User: What chemical problem does this site on excisionase pose for an antibody Fv?

Target: MNNIVLLVPNDWVSEKVLIAVTGLKPGTITRARKESWLLGREYLHISPDGNPKPSSECMYNRKAVDQWIEAQKKNQPGAKTA

Starting design: VH: QVQLVQSGAEVKKPGASVKVSCKASGYDFALHWMHWVRQAPGQGLEWMGYINLPERSIKYNEKFKGKATMTSDTSASTAYMELSSLRSDDTAVYYCARISFKYMAFYYWGQGTTVTVSS VL: DIVMTQSPSTLSASVGDRVTITCKASQSVFTYLAWYQQKPGKAPKLLISDASTLASGVPSRFSGSGSGTEFTLTISSLQPDDFATYFCQQSLSTVFTFGQGTKLEIK

In silico complex, binder last:
Amino acid sequence: MNNIVLLVPNDWVSEKVLIAVTGLKPGTITRARKESWLLGREYLHISPDGNPKPSSECMYNRKAVDQWIEAQKKNQPGAKTA
Amino acid sequence: QVQLVQSGAEVKKPGASVKVSCKASGYDFALHWMHWVRQAPGQGLEWMGYINLPERSIKYNEKFKGKATMTSDTSASTAYMELSSLRSDDTAVYYCARISFKYMAFYYWGQGTTVTVSS
Amino acid sequence: DIVMTQSPSTLSASVGDRVTITCKASQSVFTYLAWYQQKPGKAPKLLISDASTLASGVPSRFSGSGSGTEFTLTISSLQPDDFATYFCQQSLSTVFTFGQGTKLEIK
């Protein structure tokens, strides 16, 4: 019997996984944290002791990032002129 | 218990400047953003901007760019907003506010600071 | 900027009435919408987040619904404490915008 295991990413993923599933570049992610994303919605800081610092590693909500991408459809060149 | 306590009311003449403070307690100030919202007399709410303390970045509503300057003093757990070149239409109540991670909305508000600009 | 338009601007009602306030966004904000109550001389108070989630301590007579571009706030049986101004606010964009407000007055 051929068993197929489907891997579905968690809602919260590392930067490496976010890049892999979305194709976003690291520079885009950095700028988005500063300009477009809300701490607590698209990203969080995490640490092993549960008390993250500003320098702590980030985790990303891939569904929120997908919504952010989808929301850009209305801003495409020419979208409002038709 | 999260509290945001703002500085007292100010009366200023046109052309002056004012600096409003917002002292935070009950949470780690450096791990959260601080927002500013204004309300002119009898009017609605306008978001003015935020300090993203963890990332050390600031975003202004374009309407207030050049008018408002947002700063902070992490050692005092205090955010500041300075308004320059005051005009009569800068008369408003100015609130600091913080997003709650539970609600992802402005759950915590300062009591407001009334700034009155008159001749 | 995302424009939030509330209706009506003023609403007169009696204690016990069912009241509905509408908020329309100029583009889809998904469910990134909050409702606030404000009484004269006081800071706004969060009522509802994420279109329909009631904040802690808010009476169950308040409810929110909608997604995309149209949202409603409903008070099922108006109480004297509910006379205030109500604002919607979108958080899809980090240029946050509020509706112009709805003043709920006693009839």

Model: The site mixes an exposed hydrophobic loop with charged helices, so a binder has to cover greasy side chains while accommodating the polar groups around them. All structures and outcomes here are computed predictions, and none comes from an assay.

Numbering is sequential along each chain. Binder residues carry VH or VL, and residues without a chain label belong to the target. The starting design is the current lead at the outset.

User: What does VL Q27D + VL T94V do?

Model: The pair is predicted to be tolerated, with no real gain, so the current lead stays. VL Asp27 still rests against Lys74 but loses the glutamine's hydrogen bond. VL Val94 keeps the contacts with Ser36 and Leu38 but has no hydroxyl for the Glu35 backbone, and VH Lys59 also loses its bond there. These bonds may contribute little in this setting.

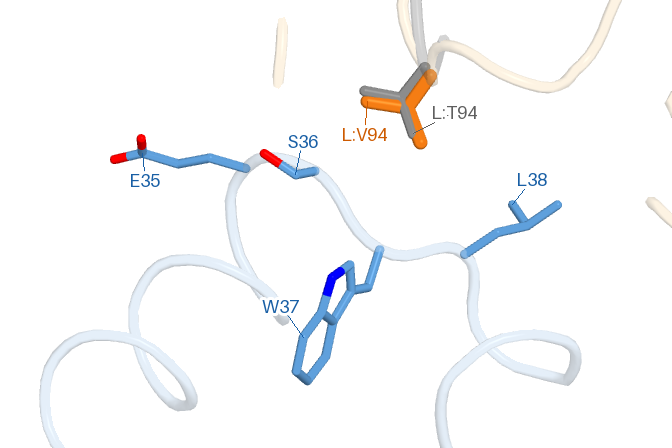
VL T94V beside Glu35, Ser36 and Leu38, with the old side chain gray, the new one orange and target residues blue. The close-ups each come from a single predicted structure, whose polar contacts are dashed; only those that persist from model to model count as bonds in the text.

User: And VH W33E + VH P54V?

Model: The modelled interaction gets stronger, and this mutant becomes the current lead. VH Trp33 lay against Leu38 and Leu39, which the glutamate only grazes. VH Val54, however, reaches Leu39 and His45 as well as the target's Pro54, and neighbouring VH Glu55 gains contacts with Arg33, Lys34 and Tyr43. A better seated CDR-H2 may outweigh the lost ring, though neither replacement is isolated.

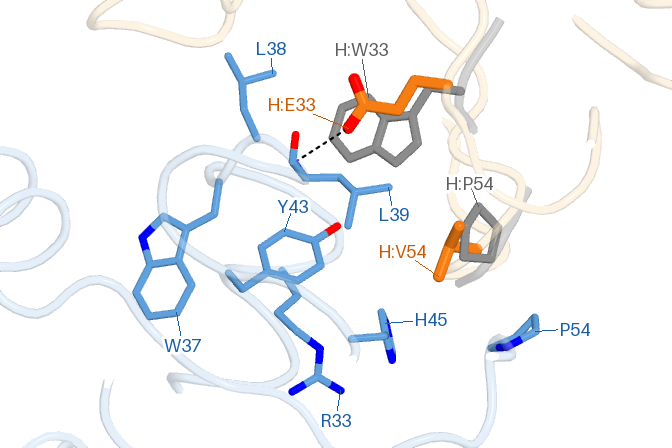
VH W33E and VH P54V with the target's Leu38, Leu39, His45 and Pro54.

User: How does VH L31A + VH E55H fare?

Model: It is predicted to be damaging and is dropped. VH Ala31 no longer reaches Lys53 and Pro54. VH Glu55 had a salt bridge to Arg33 and hydrogen bonds to Lys34 and His45, whereas histidine makes only glancing contact. Losing the negative charge beside Arg33 probably accounts for part of the cost.

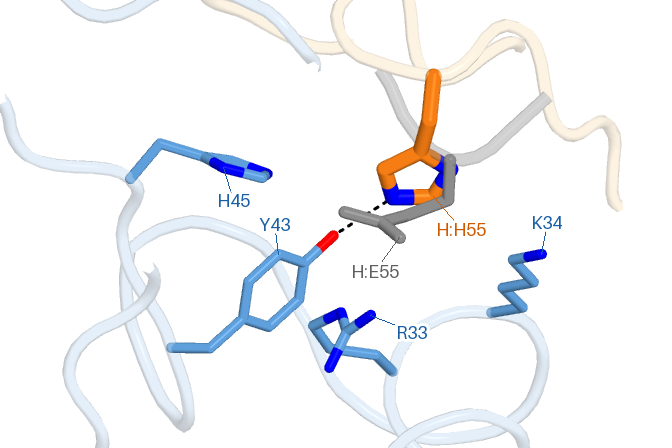
VH E55H among Arg33, Lys34, Tyr43 and His45.

User: What about VH Y50F + VH S57R?

Model: The modelled interaction gets weaker. VH Tyr50 only brushed Lys34 and Glu35, and phenylalanine makes no lasting contact. VH Arg57 keeps the serine's packing and backbone bond at Lys34. The clearer losses lie elsewhere: VH Leu31 leaves Lys53 and Pro54, and VH Glu55 loses its bond to Lys34, suggesting that the loops shift.

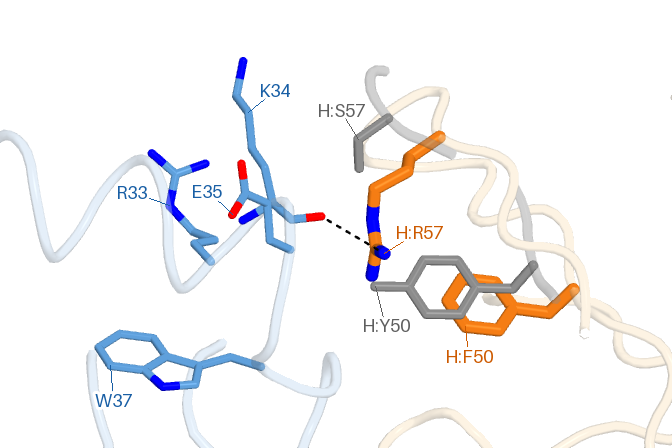
VH S57R and VH Y50F near Arg33, Lys34, Glu35 and Trp37.

User: What happens with VH M104L + VL L92Y?

Model: This pair is predicted to be damaging. VH Met104 spans Leu38, Gly40 and Arg41, while the branched leucine misses Leu38. VL Tyr92 stays against Ala71 and bonds to the backbones of Gln67 and Ala71, but the bond from its own backbone to Arg41 is gone. The new helix contacts apparently do not repay a looser hold on the loop.

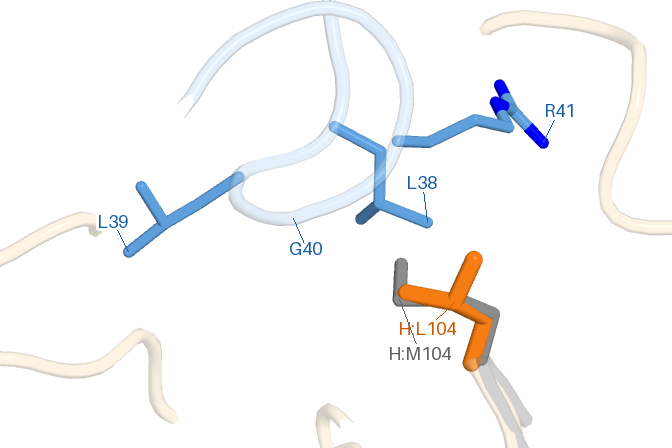
VH M104L against Leu38, Leu39, Gly40 and Arg41.

User: And VH M104Y + VL L92D, at the same positions?

Model: The modelled interaction gets much weaker. VH Tyr104 bonds to the Gly40 backbone but also gives up Leu38. VL Asp92 trades the leucine's Ala71 and Arg41 contacts for a salt bridge with Lys74, and two bonds to the Glu35 backbone disappear. A surface salt bridge competes with water, so it may be poor compensation for hydrophobic packing.

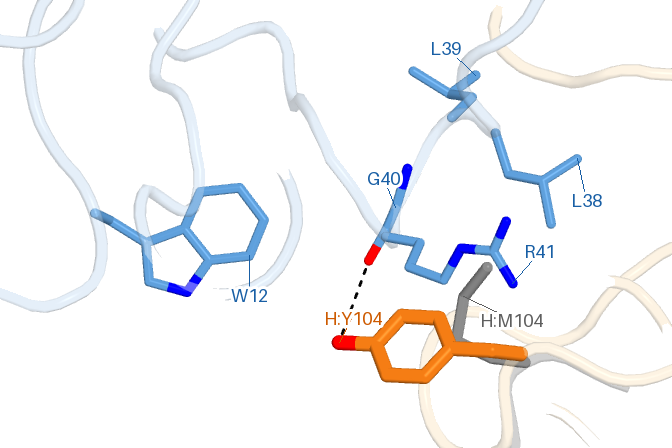
VH M104Y with Trp12, Leu38, Gly40 and Arg41.

User: What comes of VH F101L + VL L33V?

Model: The modelled interaction is essentially unchanged, and neither replacement is kept. VH Leu101 holds Leu39 but lacks the phenylalanine's contact with Gly40. VL position 33 has no stable contact with either side chain. An aromatic ring therefore seems dispensable at VH position 101.

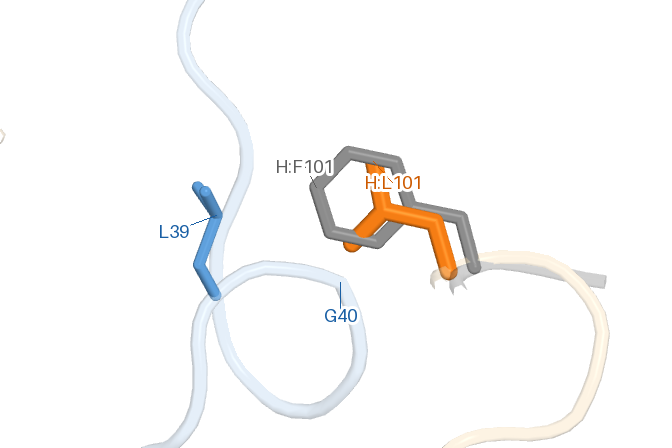
VH F101L beside Leu39 and Gly40.

User: How about VH E33Y + VL Q27Y?

Model: This mutant is predicted to be advantageous and becomes the current lead. Where glutamate hardly reached the loop, VH Tyr33 lies on Leu38 and Leu39 and hydrogen-bonds to the backbones of Trp37 and Leu39. Tyrosine plausibly suits this patch by offering a ring to the leucines and a hydroxyl to the main chain. VL Tyr27 keeps the contact with Lys74, now joined by VL Ile2, so either replacement could contribute.

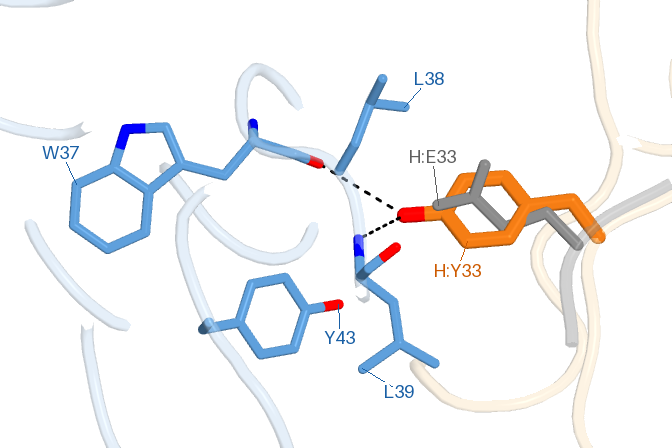
VH E33Y with Trp37, Leu38, Leu39 and Tyr43.

User: What does VH F101L + VL T94G do?

Model: The modelled interaction gets stronger, and both replacements pass into the current lead. VH Leu101 again keeps Leu39 and releases Gly40. VL Thr94 touched Leu38 and bonded to the Glu35 backbone, while glycine instead pairs backbone to backbone with Ser36. Elsewhere, VH Tyr33, VH Asn52 and VH Glu55 gain bonds to Tyr43, Arg33 and Lys34, respectively. Since VH F101L appeared earlier in a neutral pair, glycine is the likelier cause, perhaps by allowing a closer approach.

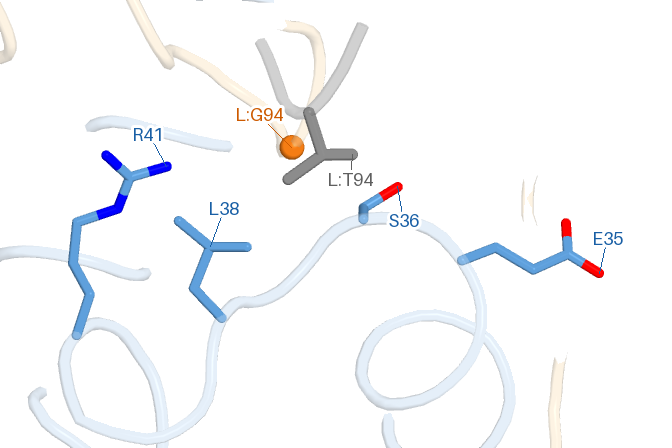
VL T94G near Glu35, Ser36, Leu38 and Arg41.

User: And VH M104Y + VL S93D?

Model: The pair is predicted to be severely damaging. VH Tyr104 again exchanges Leu38 for a bond to Gly40, and VH Tyr33 loses its hold on Leu39. VL Ser93 had only faint contacts, and aspartate adds a salt bridge to Lys74. Both mutants containing VH M104Y fare badly, which suggests that the rigid ring fits less well than flexible methionine, though both also add an acid to CDR-L3.

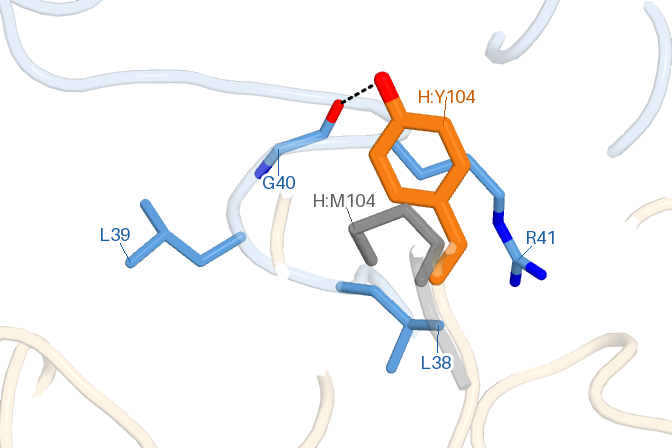
VH M104Y beside Leu38, Leu39, Gly40 and Arg41.

User: What is predicted for VL F30K + VL L92E?

Model: A much weaker modelled interaction. VL Phe30 covered Gln67 and Glu70, and lysine keeps only Gln67. VL Glu92 leaves Ala71 to pair with Lys74, while VL Ser91 loses a bond to Arg41. This helix seems to prefer nonpolar cover to added charges.

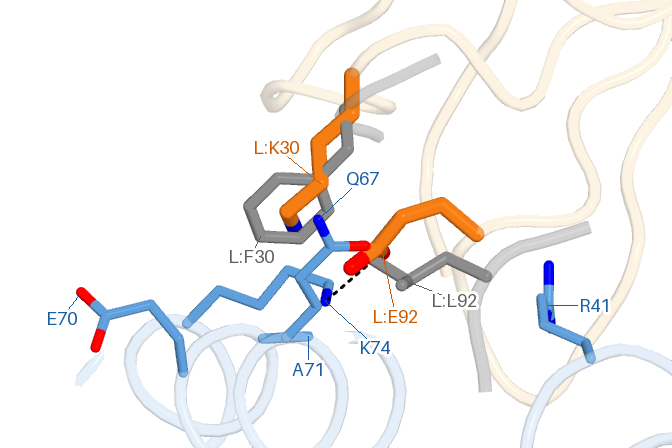
VL F30K and VL L92E with Gln67, Glu70, Ala71 and Lys74.

User: How does VH Y33F + VL Y27Q compare?

Model: The modelled interaction gets weaker. VH Phe33 still lies on both leucines, but without the hydroxyl it loses the bonds to Trp37, Leu39 and Tyr43. VL Gln27 stays against Lys74, although VL Ile2 withdraws. The missing hydroxyl is a likely cause, but the VL replacement may share the cost.

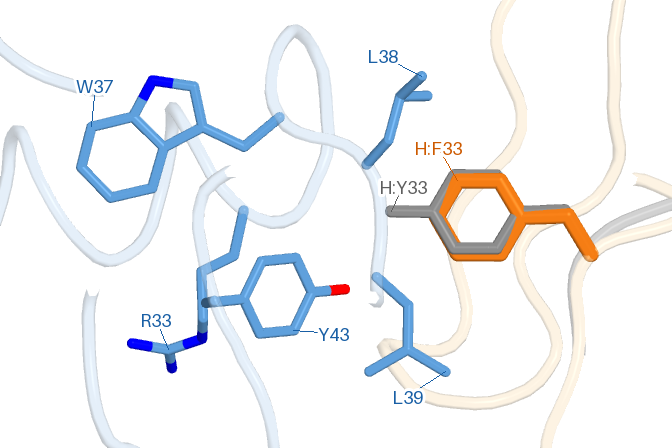
VH Y33F among Trp37, Leu38, Leu39 and Tyr43.

User: What about VH N52D + VL F96M?

Model: It is predicted to be highly damaging. In the current lead, VH Asn52 bonds to the Arg33 backbone and VL Phe96 sits against Leu38. The mutant cannot be placed reliably on the target, so there are no new contacts to explain the result.

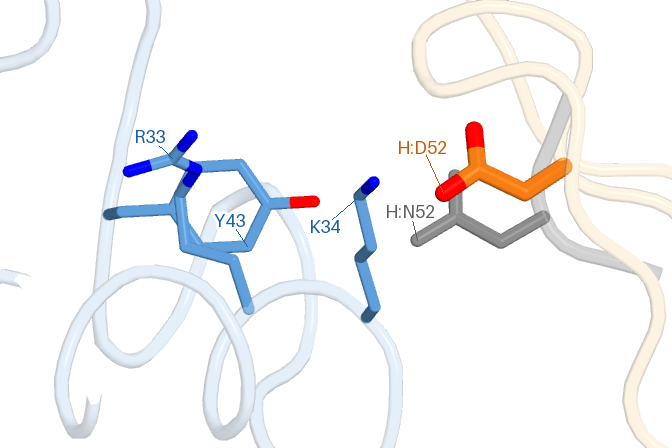
VH N52D near Arg33, Lys34 and Tyr43.

User: And VH E55D + VL F96V?

Model: Here the modelled interaction becomes far weaker. VH Asp55 keeps the charge but merely skims Lys34, losing the Arg33 salt bridge and the contacts with Tyr43 and His45. VL Val96 no longer reaches Leu38, and VH Asn52 and VH Ser57 lose their bonds to the target backbone. Both side chains are shorter, so reach probably matters at one or both positions.

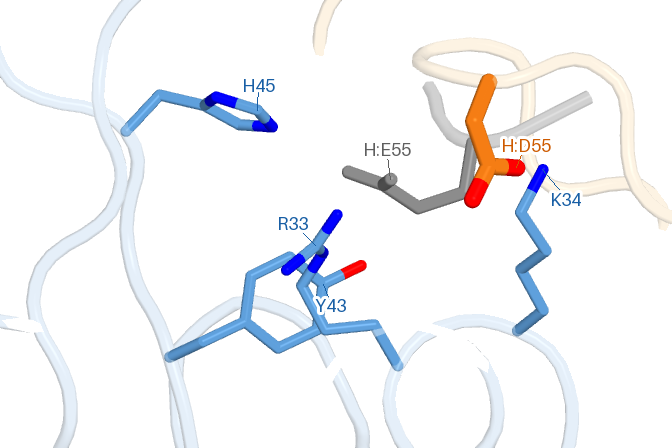
VH E55D with Arg33, Lys34, Tyr43 and His45.

User: What happens with VH Y33F + VL G94T?

Model: This combination is predicted to be very damaging. VH Phe33 loses the tyrosine's hydrogen bonds and retains only Leu38. VL Thr94 recovers its Glu35 bond and touches Ser36 and Leu38, but forfeits the backbone pairing with Ser36. The drop exceeds that of the other VH Y33F mutant, which supports a role for VL Gly94 without proving it.

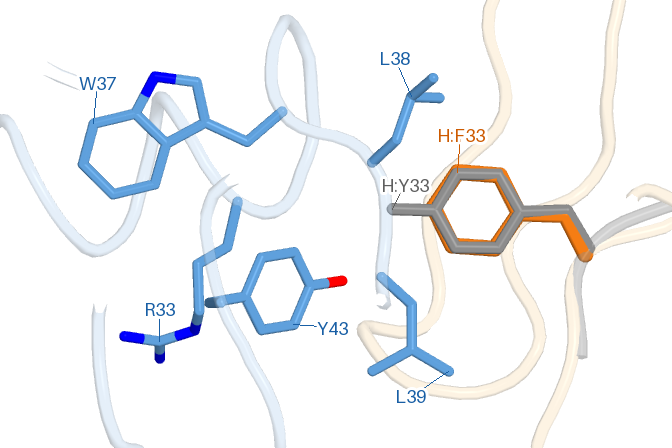
VH Y33F beside Arg33, Trp37, Leu38, Leu39 and Tyr43.

User: How does VH S57I + VH L101V fare?

Model: The modelled interaction gets much weaker. VH Ile57 still touches Lys34 but lacks the serine's bond to its backbone, and VH Asn52 and VH Glu55 lose bonds too. VH Val101 barely reaches Leu39, where leucine sat firmly. A disturbed CDR-H2 network and thinner hydrophobic cover may both contribute.

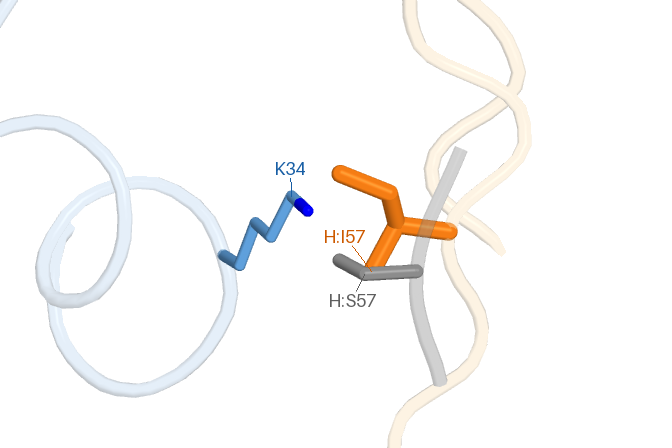
VH S57I next to Lys34.

User: What about VH Y33I + VH N52D?

Model: These replacements are predicted to be severely damaging. VH Ile33 reduces the tyrosine's packing and bonds to a light touch on Leu39. VH Asp52 loses the bond to the Arg33 backbone, plausibly because a carboxylate cannot donate a hydrogen bond as the asparagine amide can.

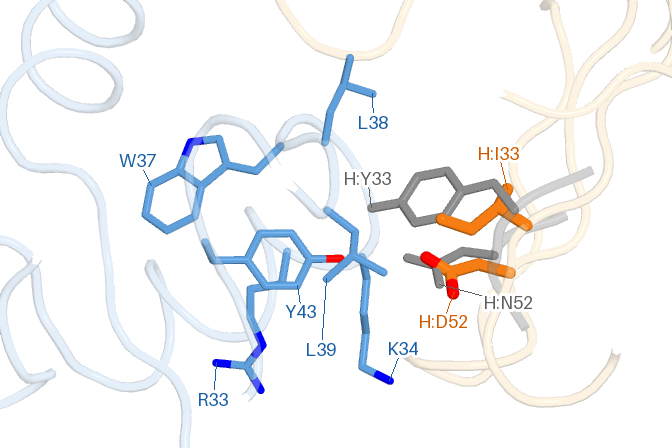
VH Y33I and VH N52D with the target's Arg33, Trp37, Leu39 and Tyr43.

User: And VH Y33R + VH S57A?

Model: The modelled interaction gets weaker, so the current lead stands. VH Arg33 bonds to the backbones of the target's Arg33 and Trp37 but does not cover the leucines as tyrosine did. VH Ala57 touches Lys34 without the serine's bond, and its CDR-H2 neighbours again lose contacts. Hydrogen bonding alone seems not to replace the ring, though the two effects cannot be separated.

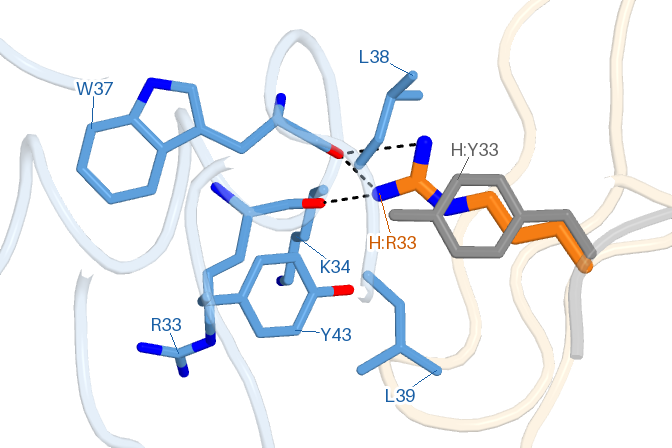
VH Y33R among the target's Arg33, Trp37, Leu38 and Leu39.

User: Which design is best overall?

Model: It is the one carrying VH W33Y + VH P54V + VH F101L + VL Q27Y + VL T94G. Its modelled interaction is much stronger than the starting design's, and its interface is predicted with confidence.

Final design: VH: QVQLVQSGAEVKKPGASVKVSCKASGYDFALHYMHWVRQAPGQGLEWMGYINLVERSIKYNEKFKGKATMTSDTSASTAYMELSSLRSDDTAVYYCARISLKYMAFYYWGQGTTVTVSS VL: DIVMTQSPSTLSASVGDRVTITCKASYSVFTYLAWYQQKPGKAPKLLISDASTLASGVPSRFSGSGSGTEFTLTISSLQPDDFATYFCQQSLSGVFTFGQGTKLEIK

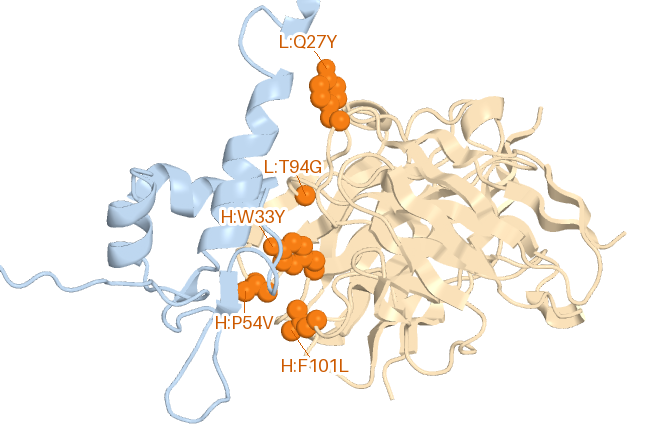
The whole final complex, with the target pale blue, the binder pale orange and the side chains that differ from the start as orange spheres.

User: What does this target want from a binder?

Model: The predictions favor hydrophobic cover over Leu38 and Leu39, surrounded by hydrogen bonds to the target backbone. Because replacements came in pairs, the preferences at single positions are inferences.

Tyrosine at VH 33 does both jobs. Flexible methionine at VH 104, phenylalanine at VL 96 and leucine or phenylalanine at VH 101 complete the cover. Around Arg33 and Lys34, the favored residues are an amide donor at VH 52, a full-length glutamate at VH 55 and a small hydroxyl at VH 57, with valine nearby at VH 54. Glycine at VL 94 suits backbone pairing with Ser36, while aromatic or nonpolar side chains at VL 27, 30 and 92 suit the helix from Gln67 to Lys74.

The predictions argue against shortening the side chains that reach the leucines or Arg33, removing the hydroxyls at VH 33 and 57, and placing an acid at VH 52. They also discourage acids at VL 92 or 93: every mutant that gained a salt bridge to Lys74 this way has a much weaker modelled interaction.